A minibinder for an ArsR-type helix-turn-helix domain

An asparagine sits amid methionines, leucines and isoleucines on a helical face of the target, an HTH arsR-type domain-containing protein from a Hyphomicrobiales bacterium. Charged residues border this greasy patch. Nothing here was measured: structures and binding effects alike were computational predictions.

Target sequence: MDQEQAIECFSAMAQETRLAILKLLMRKSPDGIRVSDISGKLDIVPSTLSGHLSVLRRSGLLNSNRNQREIFYSADLETINDLMLFIVEECCDGNLDSCEKTFRLLLSKTEKV

Starting binder, 63 residues: SSEKWKKAIMKFLKFAQENPDATMDDLMDKADELMEEVKGESEEEKKELAAVLTLMAEYLDIQ

The binder laid its third helix across the patch, with its first helix near target I87 and C91. Each trial was compared with the reference, the best design up to that point. Below, changed residues belong to the binder and the residues they touch to the target.

The first trial was E3A/E58W. E3, in helix 1, lay near the like-charged D93, while E58, in helix 3, touched K23 and M26 and formed a salt bridge with R27. With both applied, predicted binding weakened. A3 made no steady contact, and W58 rested against K23 and R27. Losing the bridge may have outweighed any relief from repulsion.

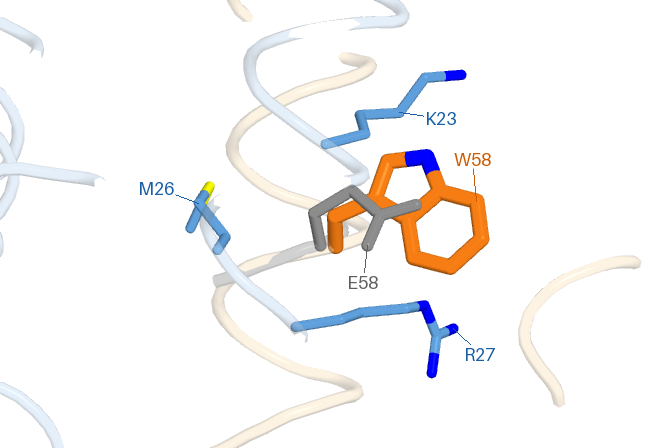
E58W beside target K23, M26 and R27, with the old side chain gray, the new one orange and target residues blue. Dashes in these pictures mark polar contacts in a single prediction; only those that persist from model to model count as bonds in the text.

M24Q altered a helix 2 residue that only grazed R27. Introducing it left modelled binding essentially unchanged. Glutamine grazed R27 too, suggesting a peripheral position.

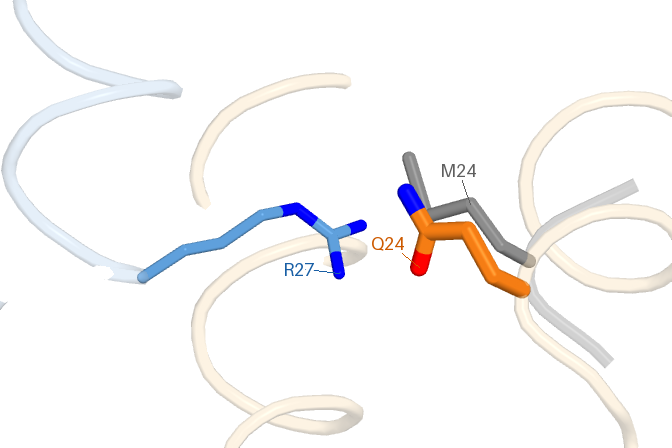
M24Q near target R27.

Next came M10S/T54E. M10, in helix 1, lay against C91, and T54, in helix 3, against L19 and K23. Predicted affinity improved, and this design became the reference. S10 hardly reached C91, while E54 kept threonine's contacts and added a salt bridge to K23. Binder K6 also paired with target E90, and binder L13 met target V88. Either change could have been responsible.

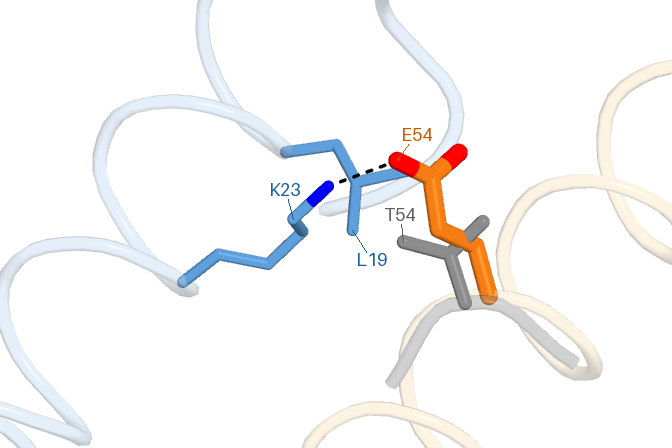
T54E with target L19 and K23.

I9V shortened a helix 1 side chain touching I87 and C91. The variant's computed binding was on par with the reference. Valine kept only C91, so the contact with I87 seemed dispensable.

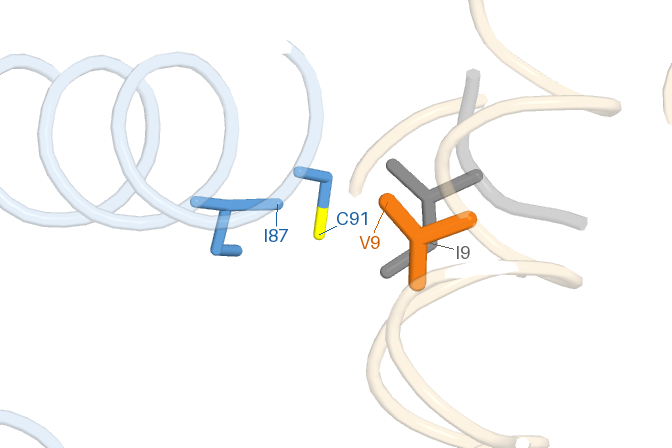
I9V with target I87 and C91.

E54W/I62W replaced two helix 3 residues: the glutamate at L19 and K23, and an isoleucine against M26 and R27. The result was a large decline in predicted binding. W54 kept its neighbours without the salt bridge, W62 met L77 instead, and binder A51, V52 and Y59 each lost a contact. Two bulky rings may have unseated the helix.

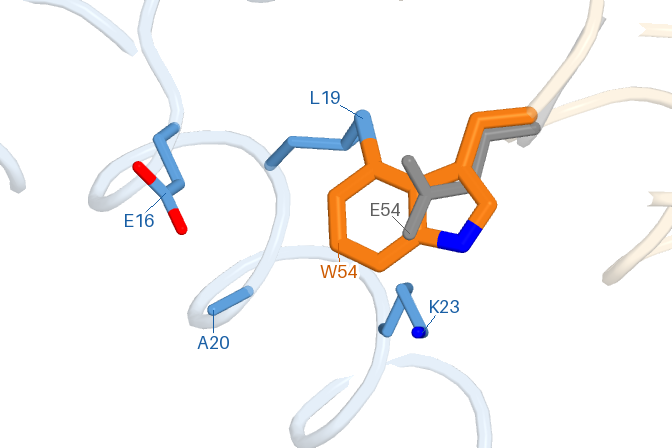
E54W among target E16, L19, A20 and K23.

L60E put an acid in helix 3 where leucine had brushed L106. Modelled affinity decreased. Glutamate found no steady partner, and so small a contact loss hardly explained the result, though a charge may be unwelcome there if it is negative.

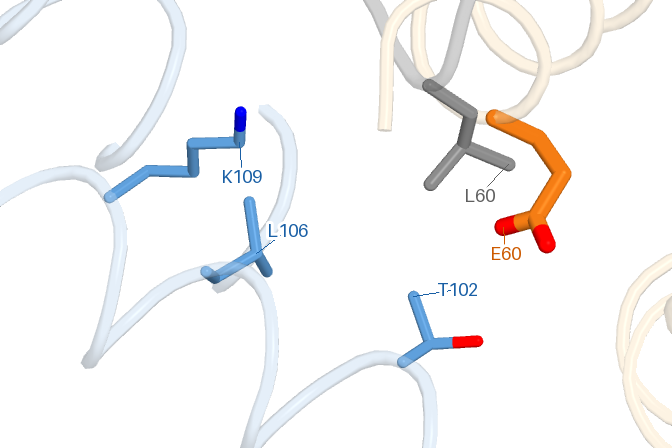
L60E near target T102, L106 and K109.

In A51P/E58N, the helix 3 alanine had touched M13 and A14, and the glutamate K23, M26 and R27. Together the changes were expected to loosen binding. P51 kept only A14, while N58 lost M26 and reduced the R27 salt bridge to a hydrogen bond. The missing charge or proline's strain on a helix could each have cost something.

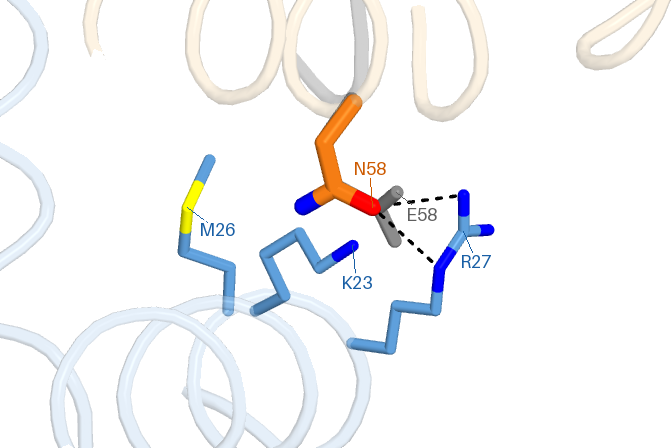
E58N with target K23, M26 and R27.

Q17A trimmed a helix 1 residue in glancing contact with T102. Predicted binding stayed about the same. Alanine settled against T102, so the amide apparently added little.

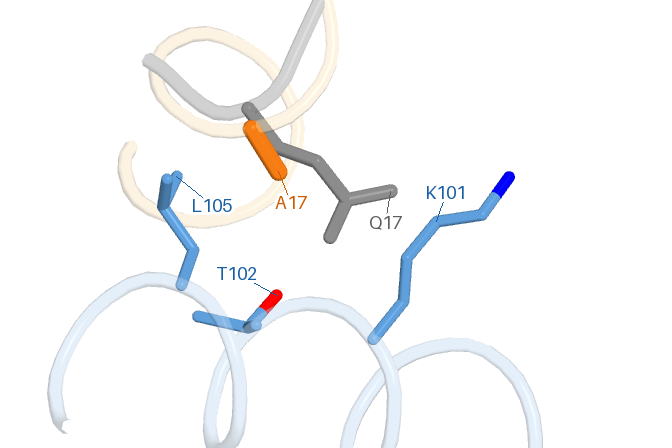
Q17A near target K101, T102 and L105.

Y59R changed the helix 3 tyrosine that lay against M26, I80, N81 and M84 and hydrogen bonded to N81. Computed affinity diminished. Arginine kept M26 and the hydrogen bond and reached L107, but left I80 and M84. A flexible, charged chain probably suited this greasy pocket less than a ring did.

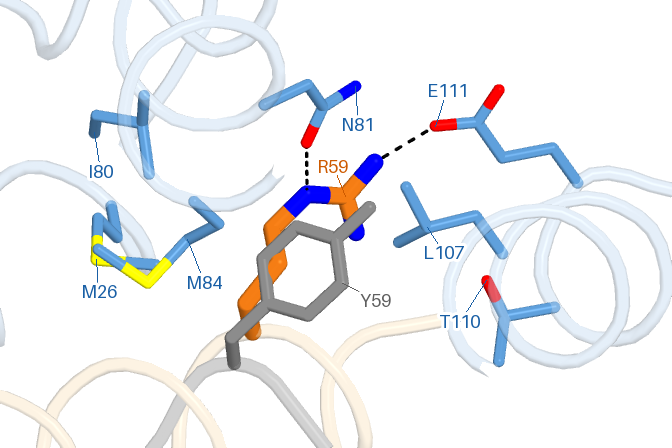
Y59R among target M26, I80, N81, M84 and L107.

V52I enlarged a helix 3 residue touching F10 and M13. This variant was predicted to bind about as well as the reference. Isoleucine met the same residues, its extra carbon seemingly finding nothing new.

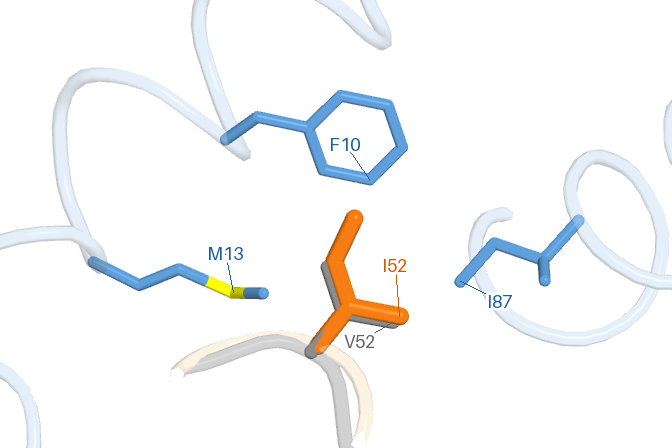
V52I with target F10, M13 and I87.

A51F/Y59F placed phenylalanines at the alanine against M13 and A14 and at the tyrosine bonded to N81. The pair brought a drop in modelled binding. F51 left M13 and spread over A14, Q15, E16 and L19. F59 kept the pocket contacts and added L107, but could not form the hydrogen bond. That loss, or crowding at position 51, might explain the drop.

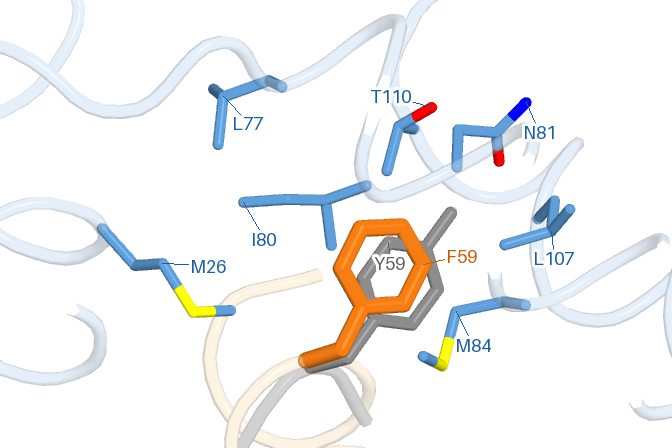
Y59F among target M26, I80, N81, M84 and L107.

L55A/L60R changed two helix 3 leucines, the first nestled among M13, L22, M26 and M84, the second just reaching L106. Predicted affinity was maintained. A55 kept only M13, and R60 skimmed L106, S108 and K109. The contacts did not explain why losing so much packing cost so little, and one change may have masked the other.

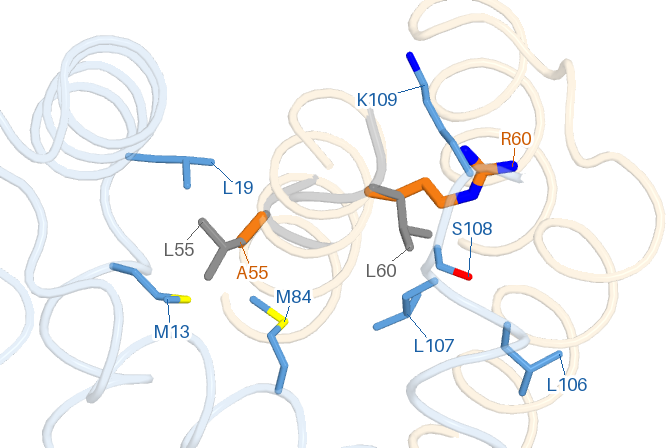
L55A/L60R with target M13, L19, M84, L106, S108 and K109.

D21N removed a charge from a loop residue with no steady target contact. With it applied, binding was expected to persist unchanged. Asparagine likewise stayed clear of the target, which probably explained the indifference.

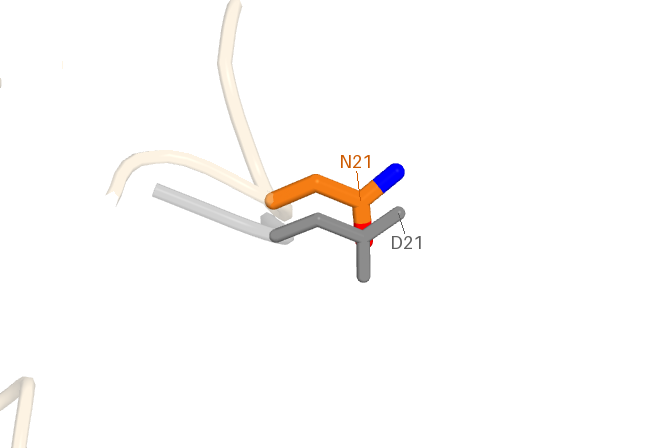
D21N, with no target residue close enough to draw.

K6A cut back the helix 1 lysine that paired with E90 and lay along C91. Its introduction weakened predicted binding. Alanine lost the salt bridge and scarcely reached C91, while binder I9 and L13 came away from target I87 and V88. Lysine's length and charge likely helped position this helix.

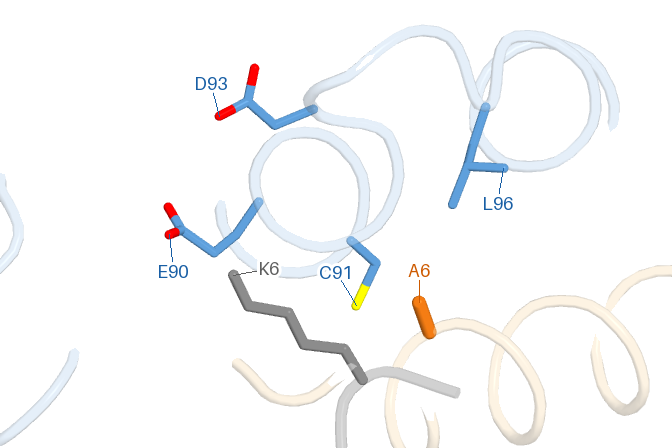
K6A near target E90, C91, D93 and L96.

S10M/Y59M restored methionine where serine had grazed C91, and put another in place of the pocket tyrosine. Computed affinity fell far below the reference. M10 touched C91 and T102, while M59 held only M26 and I80, losing M84 and the bond to N81. Binder K6 also lost its salt bridge. An underfilled pocket was a plausible cause, but position 10 may have shared the blame.

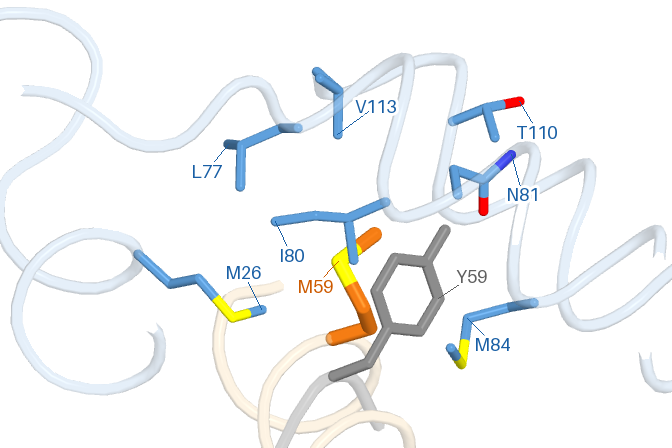
Y59M among target M26, I80, N81 and M84.

Y59W exchanged the ring that touched M26, I80, N81 and M84 for an indole. This variant's predicted binding was stronger, and it became the reference. Tryptophan gave up I80 but kept M26, M84 and the hydrogen bond to N81, and reached L106 and L107. The broader ring probably covered more hydrophobic surface while still satisfying the asparagine.

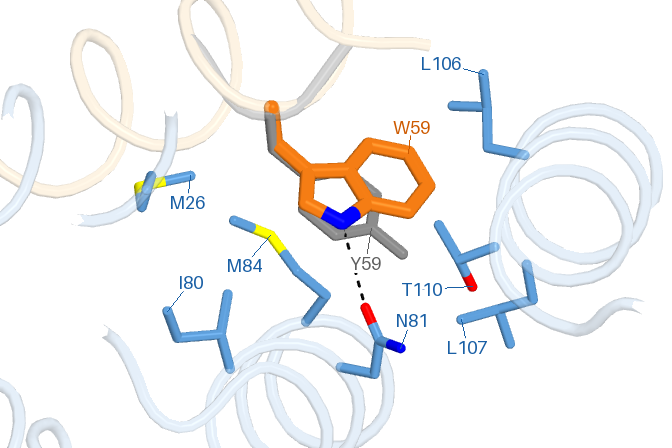
Y59W among target M26, I80, N81, M84, L106 and L107.

A51V/E58A enlarged the alanine at M13 and A14 and truncated the glutamate paired with R27. A decline in modelled binding followed. V51 kept both contacts, and A58 still touched K23 and M26, but the salt bridge was gone. All three replacements of E58 had lost that bridge and fared worse, which suggested it mattered, although none was tried alone.

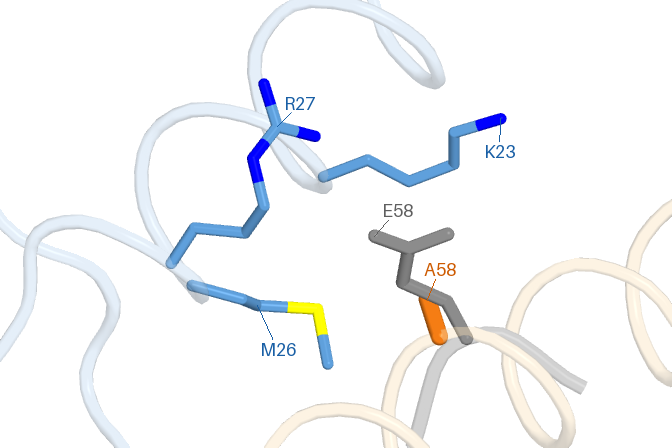
E58A with target K23, M26 and R27.

A51G/W59Y removed the methyl group against M13 and A14 and returned tyrosine to the pocket, where tryptophan had extended to L106 and L107. Predicted affinity decreased. G51 only skimmed M13 and L19, while Y59 regained I80 and kept the N81 bond but lost L107. Undoing Y59W could have sufficed, leaving glycine's effect uncertain.

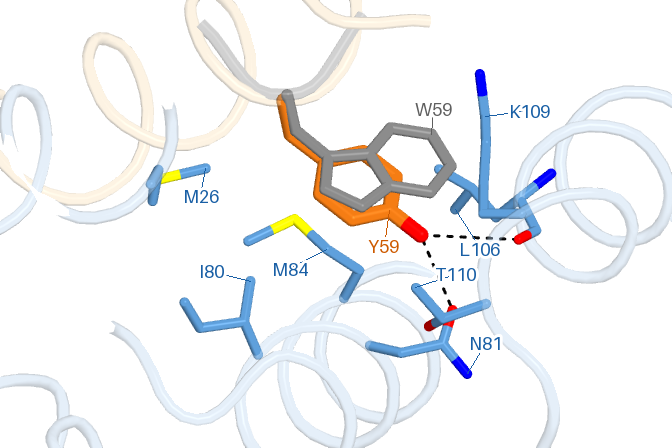
W59Y among target M26, I80, N81, M84 and L106.

E54T reverted the glutamate that touched L19 and paired with K23. Binding was expected to hold steady. Threonine touched both residues without a salt bridge, so the bridge appeared unnecessary here. This hinted that M10S had contributed to the earlier gain, though it was never isolated.

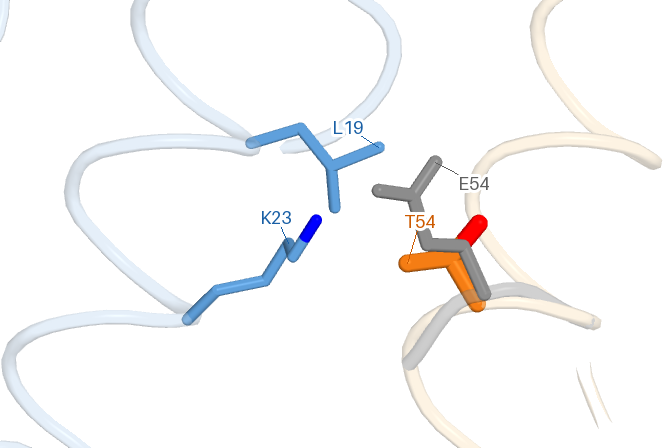
E54T with target L19 and K23.

The best design overall carried M10S/T54E/Y59W. It was predicted to bind better than the start, with a confidently modelled interface.

Final binder: SSEKWKKAISKFLKFAQENPDATMDDLMDKADELMEEVKGESEEEKKELAAVLELMAEWLDIQ

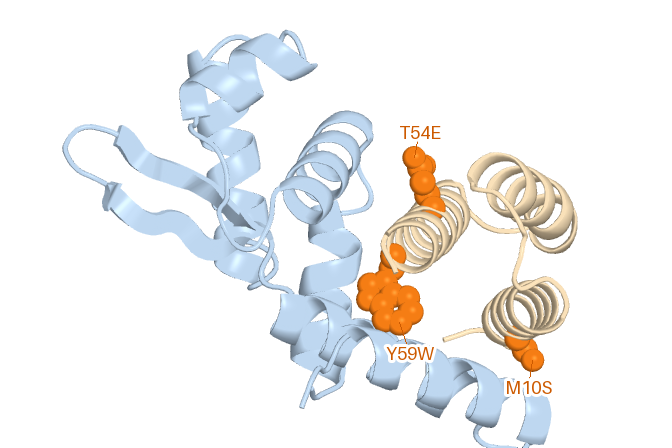
The final complex, with the target pale blue, the binder pale orange and side chains that differ from the start as orange spheres.

The predictions favored, most clearly, a large aromatic hydrogen bond donor at binder position 59, covering target M26, M84, L106 and L107 and bonding to N81. Tryptophan surpassed tyrosine, and arginine fell short of it. They also favored lysine at 6 beside target E90 and C91 and, less certainly, glutamate at 58 facing target R27 and alanine at 51 against target M13 and A14. Every replacement of A51 fared worse, but always alongside another change.

Hydrophobic binder residues at 9, 52, 55 and 62 filled out the interface, with valine or isoleucine serving equally at 9 and 52, and alanine tolerated at 55 when accompanied by R60. Position 54 accepted threonine or glutamate, and 17, 21 and 24 tolerated the changes tried. The predictions argued against an acid at 60, against tryptophans at 54 and 62 together, and against combining methionines at 10 and 59.